Q: What is the target?

A: It is a sequence from a Myxococcales bacterium, annotated as uracil-DNA glycosylase and possibly just one domain of it. The binder is a nanobody, aimed at a site made of helices and neighbouring loops.

Q: Here is the target sequence: MSDPTSDPTSDPTSDGERCPKVSKCPLYPRFSLKGALQIWQDRYCNSPTQHQRCERYIRSNAGEAVPPTLLPNGEHLGT

And here is the starting nanobody: QVQLQESGGGLVQAGGSLRLSCAASGSLSSIADMGWYRQAPGKEREQVAGIGSSGTTDYADSVKGRFTISRDNDTVYLQMNSLKPEDTAVYYCAAIVPEGYPDGTLSMYWGQGTQVTVSS

Predicted starting complex, target first:
Amino acid sequence: MSDPTSDPTSDPTSDGERCPKVSKCPLYPRFSLKGALQIWQDRYCNSPTQHQRCERYIRSNAGEAVPPTLLPNGEHLGT
Amino acid sequence: QVQLQESGGGLVQAGGSLRLSCAASGSLSSIADMGWYRQAPGKEREQVAGIGSSGTTDYADSVKGRFTISRDNDTVYLQMNSLKPEDTAVYYCAAIVPEGYPDGTLSMYWGQGTQVTVSS
């Protein structure tokens, strides 16, 4: 039986300070402009309150597939 | 609201150079990042270069060493040197703008695009 209390890639200390999904977010490795990515991370991912408004976070929690190009505001890279 | 106006596109021979400009206007609070994207026919739009408010630059691997992004206040430039036919695309300026400090969303604004065609 697998460990039901943790995801092995989750960082439990990030739940109260930043998005709990930051270690696994597929946007990060696909995002070729790292300076621009940092801006999205600072506004959403690293905010204890604003990560809850991230469209990636919302869809992931709803069990929906989340494309790697989806930005936190609901727009897509390349569209 | 931010409006972006690109200019500087055109036809150039391979090995040549072009300089794109993007002027931002409208509600110009602190623009956090400006950059360039491009889309060739039948391909996905790709990130090319970006410049943050601190002046930090970043480039896609396919253009490093050939393209240089710079910023002068609300205008961003893309100097494109050693152009290749595979650089042929519509180039779009984009801006990342914080809306409503500090708890507002980020908005992404796009220009209308400027055609760059590199002939062999």

How do they meet?

A: Every structure and binding effect here is computed, not measured. With each chain numbered sequentially, the nanobody's CDR3 lies against target I39, W40, R43 and Y44, while its CDR2 and framework meet the target stretch from R30 to G35. Each mutant is built on the running best and replaces it only if predicted to be better.

Q: Would you expect G100D/P102L/L106Y/S107D to help this binder engage the target?

A: No, it should hinder engagement. Binder L106 originally nestles among target I39, W40, R43 and Y44, whereas the other replaced residues make little contact. The mutant cannot be placed reliably. Tyrosine may crowd that site, but the changes are not separated.

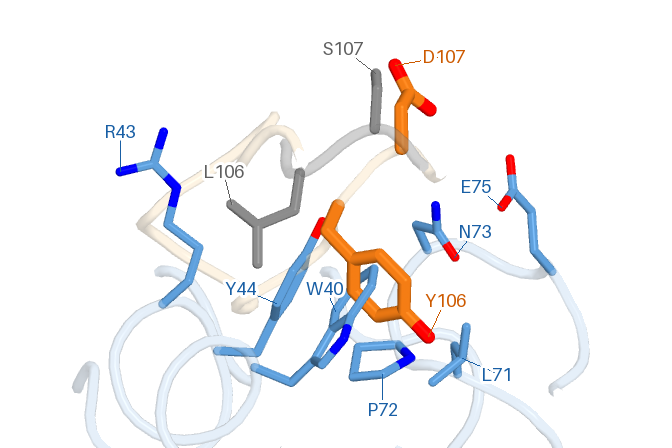
L106Y and S107D, overlaid on the earlier pose, near target W40, R43, Y44 and N73, with old side chains gray, new ones orange and target residues blue. Dashes in these pictures mark polar contacts in a single prediction; the text counts only contacts that most of the models share.

Q: Would D33H/D103H hurt the binder's grip on the target?

A: No, it is predicted to improve it, and becomes the running best. In CDR1, H33 keeps the aspartate's contact with target A36 but loses I39. In CDR3, H103 still only grazes Q50 and R53, and now R43. Binder M108 gains a backbone hydrogen bond to target E75, and binder W110 settles against G78. Removing a charge beside nonpolar A36 may help, though neither change is isolated.

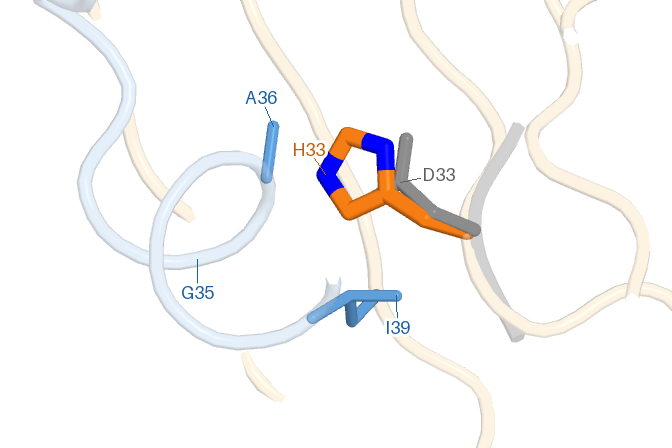
D33H beside target G35, A36 and I39.

Q: How does binding shift, if at all, with S107N?

A: Predicted binding hardly shifts, so serine stays. Both small polar side chains merely brush target N73 and E75.

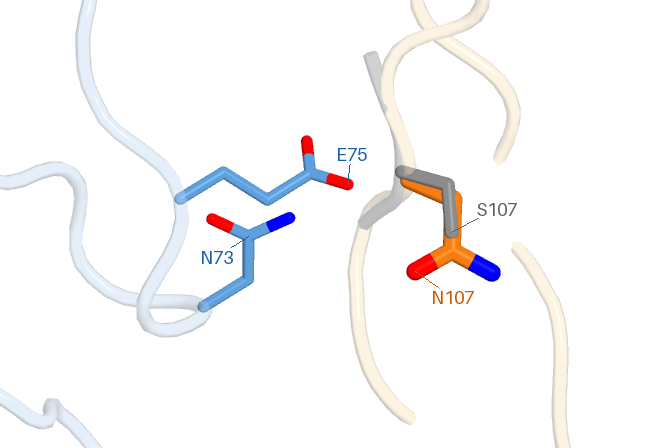
S107N beside target N73 and E75.

Q: Does G50Y/D58N/E99L/S107K strengthen the binder's hold?

A: No, modelled binding gets much weaker, with no dependable pose. In the running best's CDR2, G50 sits close to target L33, while D58 rests on L33 and hydrogen-bonds to the K34 backbone. E99 and S107 are peripheral. Crowding at 50 or a poorer hydrogen bond at 58 could contribute.

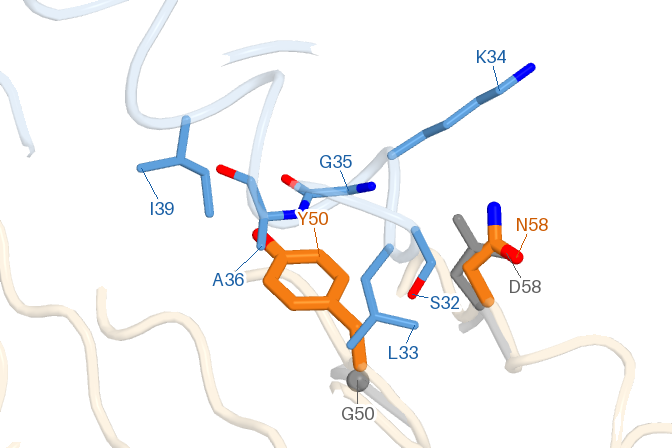
D58N and G50Y, overlaid on the earlier pose, near target L33, K34 and G35.

Q: Would you expect P98A/E99H/T105G/S107N to help engagement?

A: Yes, it should help, and it becomes the running best. Position 98 stays clear of the target. Binder H99 gains a backbone hydrogen bond to target R43, N107 bonds to N73, and Y101 now leans on R43 and Q50. In exchange, T105's bond to Y44 and G104's backbone bond to R43 disappear. CDR3 seems to settle differently, with no single change clearly responsible.

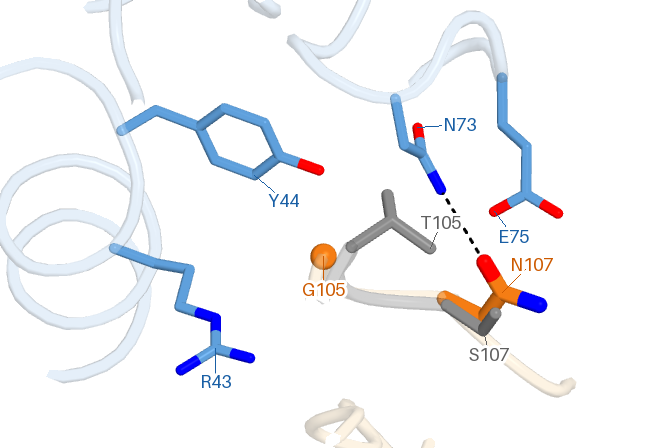
T105G and S107N near target R43, Y44, N73 and E75.

Q: Would Y59W/G105P/L106D/M108S hurt the grip?

A: Yes, it is predicted to weaken binding greatly. Binder D106 forms a salt bridge with target R43 but gives up leucine's packing on I39 and W40. S108 hydrogen-bonds to E75 but loses methionine's packing on W40 and L71. W59 remains marginal, and P105 has no steady contact. The new polar bonds probably cannot repay the lost hydrophobic burial.

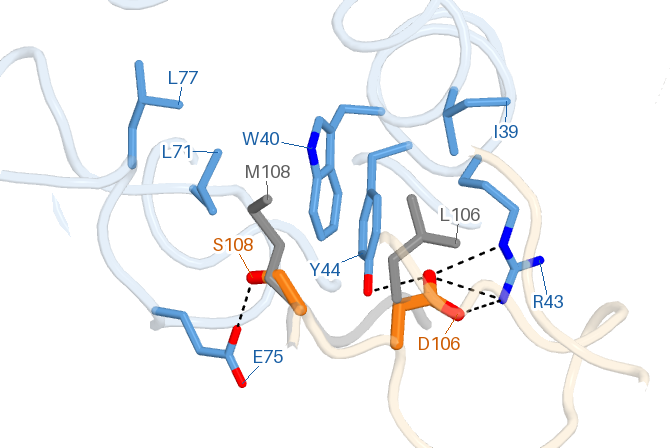
L106D and M108S near target I39, W40, R43, L71 and E75.

Q: How does binding shift with H99Y/G104E/G105W/L106Y?

A: It shifts downward in the prediction. Binder Y106 keeps I39, W40 and R43 but loses leucine's packing and backbone bond with target Y44. The backbone bond from 99 to R43 also goes, although E104 and H103 make their own, and bulky W105 only skims R43. Binder Y101 and D58 lose contacts too, so the cost may be spread widely.

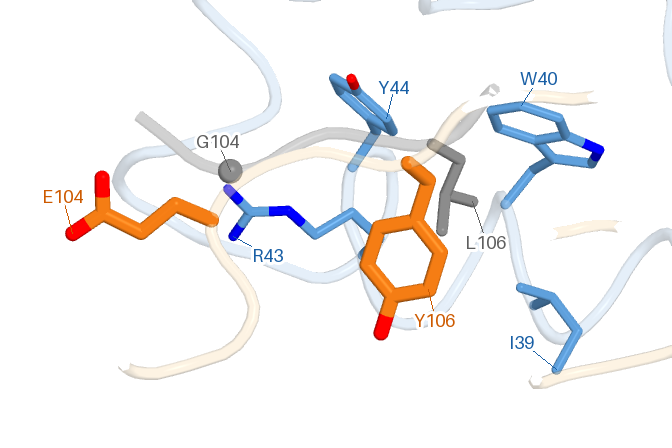
L106Y and G104E near target I39, W40, R43 and Y44.

Q: Does A32L/G50Y strengthen the hold?

A: No, predicted binding gets far weaker, and no convincing complex forms. Binder A32 in CDR1 normally touches target I39, and G50 lies by L33. Both changes add bulk where space may be short.

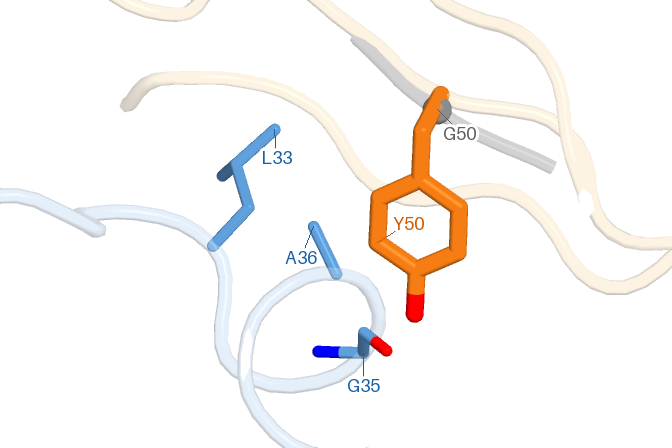
G50Y near target L33, G35 and A36.

Q: Would you expect A32V/Y59R/G104I/L106W to help engagement?

A: No, it should hinder engagement severely, and the pose is uncertain. Binder A32 and L106 both rest on target I39 in the running best, while Y59 and G104 make only glancing contact. Enlarging the residues against I39 is a plausible but unproven cause.

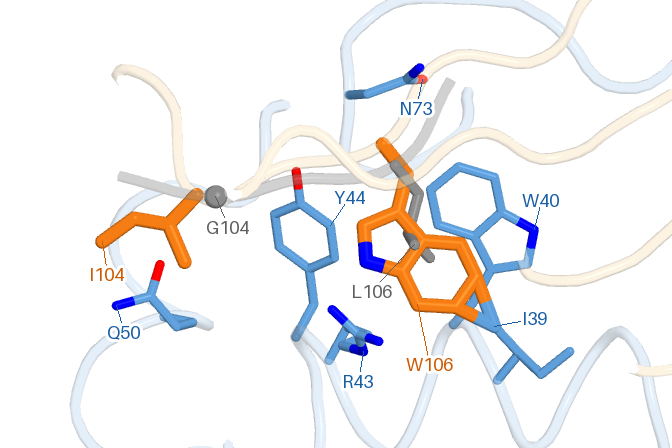
L106W and G104I near target I39, W40, R43, Y44 and Q50.

Q: Would N107R hurt the grip?

A: No, predicted binding holds about steady, and asparagine stays. Arginine trades a hydrogen bond to target N73 for a salt bridge with E75, while binder H33 slips off I39. This position seems to tolerate different polar side chains.

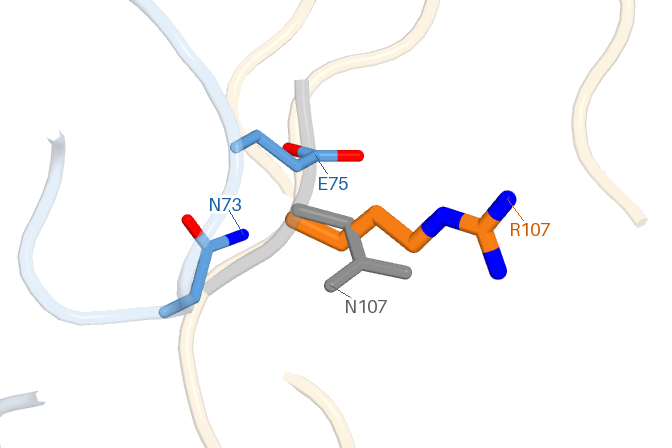
N107R beside target N73 and E75.

Q: How does binding shift with L106F?

A: It is predicted to shift sharply downward, with no reliable pose. This isolates position 106. Phenylalanine is hydrophobic too, so the space among target I39, W40, R43 and Y44 probably suits branched leucine better than a flat ring.

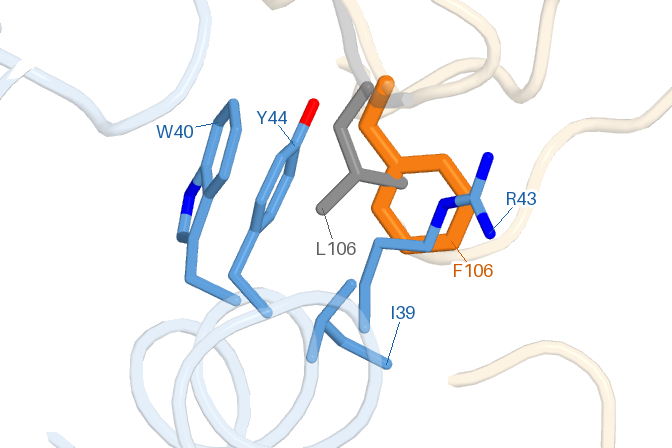
L106F among target I39, W40, R43 and Y44.

Q: Does H99E strengthen the hold?

A: No, modelled binding stays roughly where it is, so histidine remains. Restoring glutamate loses the backbone bond to target R43 without forming a salt bridge, and binder Y101 leaves R43 and Q50. Those contacts appear dispensable.

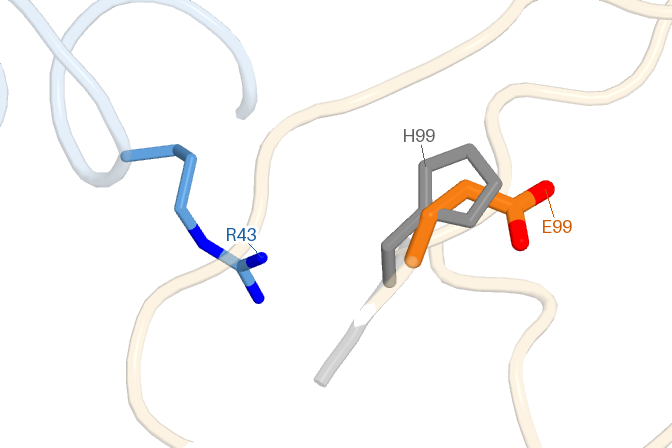
H99E beside target R43.

Q: Would you expect G104P to help engagement?

A: Yes, it should help, and it becomes the running best. Proline sits against target Q50, which glycine only grazes, and binder H103 now rests on R53, although Y101 loses R43 and Q50. Proline restricts the backbone and may steady CDR3 in a useful shape.

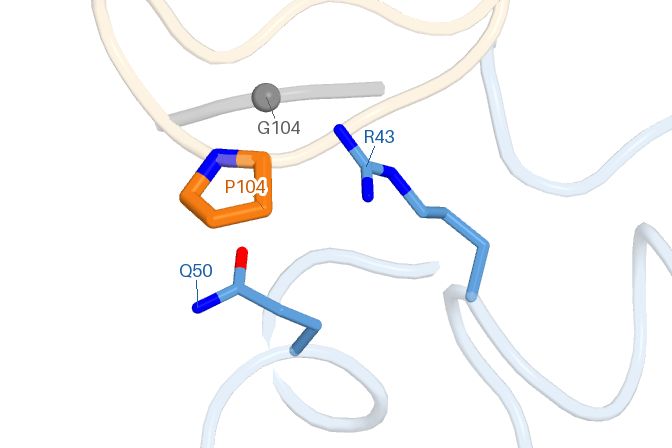
G104P near target R43 and Q50.

Q: Would G52T hurt the grip?

A: No, it is predicted to improve it, and is carried forward as the running best. Glycine at this CDR2 position has no steady contact, while threonine lightly touches target G35 and I39. It may fill a small gap, though such light contact hardly explains the gain.

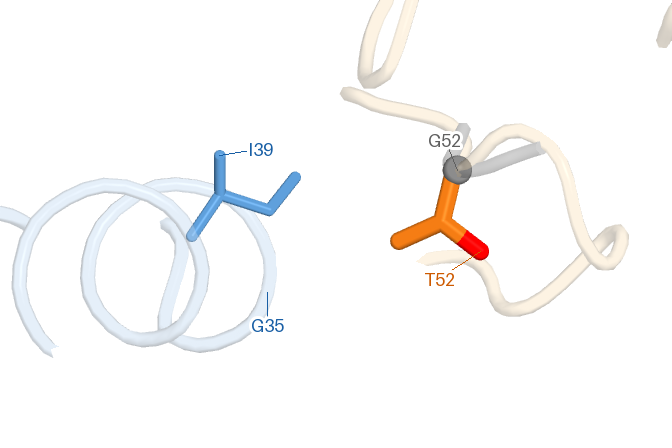
G52T near target G35 and I39.

Q: How does binding shift with G105E?

A: It shifts far downward in the prediction. Glutamate gains a hydrogen bond to target Y44 and a salt bridge with R53. However, binder residues 105 and 99 lose their backbone bonds to R43, and H103 leaves R53 for Q50. The side chain seems to disturb the loop's fit.

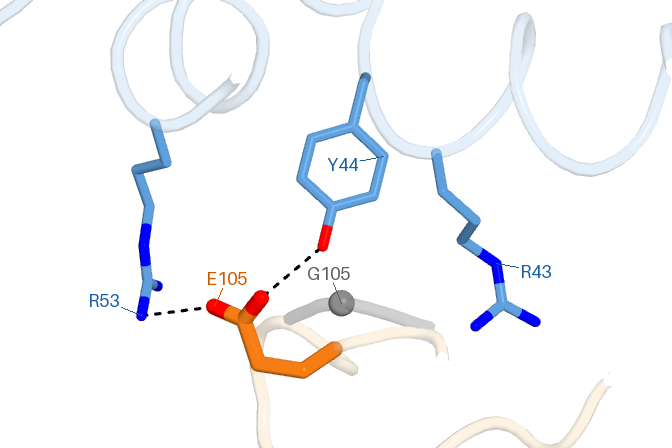
G105E near target R43, Y44 and R53.

Q: Does D58L/I96R strengthen the hold?

A: No, predicted binding gets much weaker, without a trustworthy pose. Leucine cannot make binder D58's hydrogen bonds to the target backbone at K34 and G35. Arginine puts a charge where I96, in CDR3, lies against A36 and W40. Either could be costly.

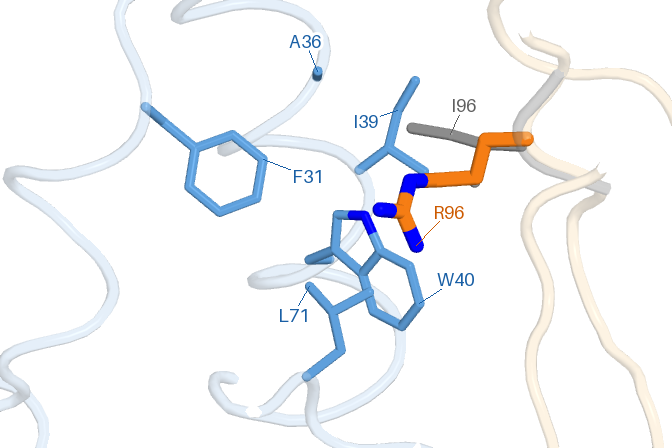
I96R, overlaid on the earlier pose, near target A36, I39 and W40.

Q: Would you expect H103Q to help engagement?

A: No, it should hinder engagement. Glutamine still lies against target R53 but lacks histidine's hydrogen bond to it. The ring may position a hydrogen-bond acceptor better than a flexible amide does.

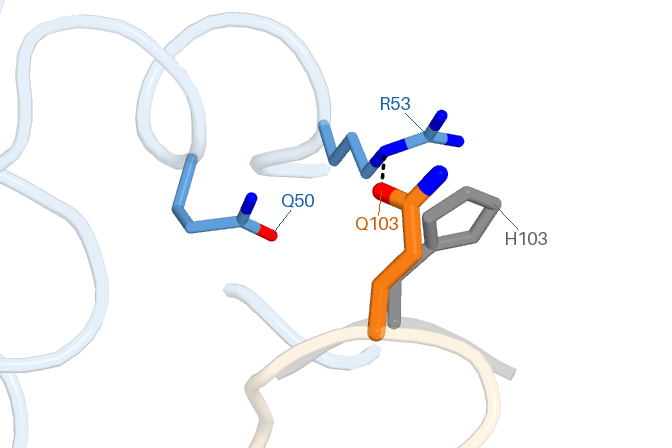
H103Q near target Q50 and R53.

Q: Would G105F hurt the grip?

A: Yes, it is predicted to weaken binding greatly. Phenylalanine only brushes target R43 and Y44, and the backbone bonds from binder 105 and 99 to R43 vanish, though P104 now touches R43. With glutamate also unfavorable, this loop probably needs glycine's smallness or backbone freedom.

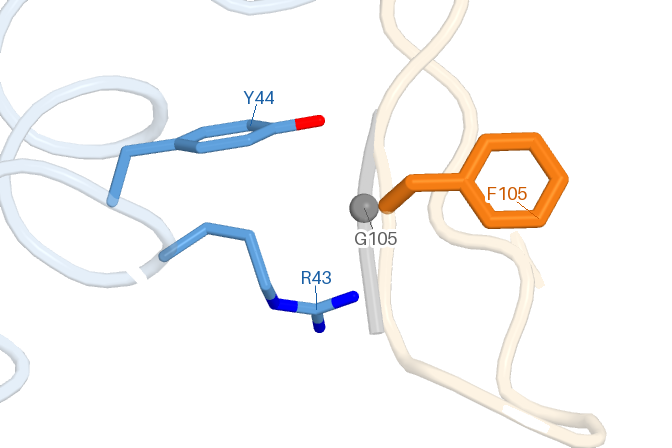
G105F near target R43 and Y44.

Q: How does binding shift with G50Y alone?

A: It is predicted to fall steeply, with no credible pose. There is probably no room for a ring where binder G50 approaches target L33. This change may also account for the earlier losses in mutants containing it.

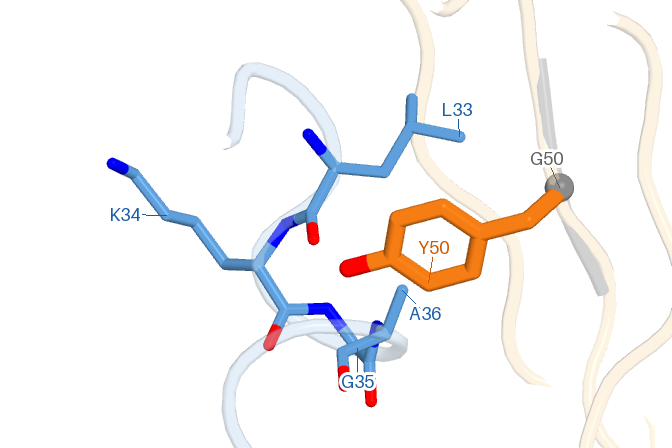
G50Y, overlaid on the earlier pose, near target L33, K34, G35 and A36.

Q: Which design is best overall?

A: It carries D33H/G52T/P98A/E99H/D103H/G104P/T105G/S107N and is predicted to bind far better than the start, with moderate confidence in its interface.

Its sequence is: QVQLQESGGGLVQAGGSLRLSCAASGSLSSIAHMGWYRQAPGKEREQVAGITSSGTTDYADSVKGRFTISRDNDTVYLQMNSLKPEDTAVYYCAAIVAHGYPHPGLNMYWGQGTQVTVSS

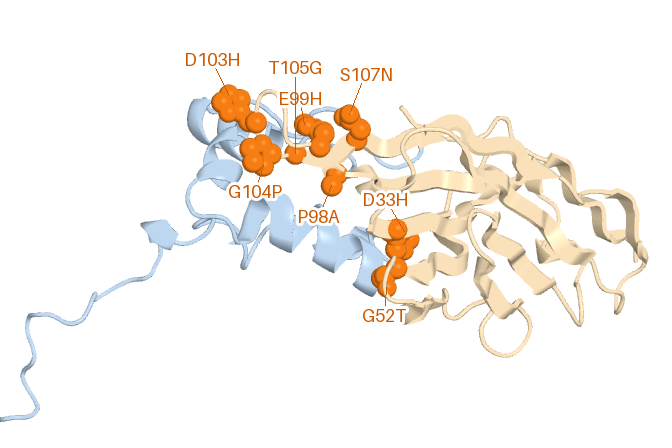
The whole final complex, with the target pale blue, the binder pale orange and side chains that differ from the start as orange spheres.

Q: What does this target want from a binder?

A: The predictions favor aliphatic side chains around target W40: binder I96, M108 and especially L106, which also meets I39, R43 and Y44. Nearby, they favor histidine at 103 against target R53, proline at 104 against Q50, and glycine at 105 with its backbone bonded to R43.

They also favor glycine at binder 50 and threonine at 52. A32 and H33 cover target I39, and D58 bonds to the target backbone, though their individual worth is not isolated. Framework E44 pairs with target R30, and binder Q47 meets F31 and L33. Positions 99 and 107 tolerate the polar alternatives tried singly.

The predictions argue against aromatic rings at 106, bulk at 50 or 105, and salt bridges that come at the expense of hydrophobic packing or backbone hydrogen bonds.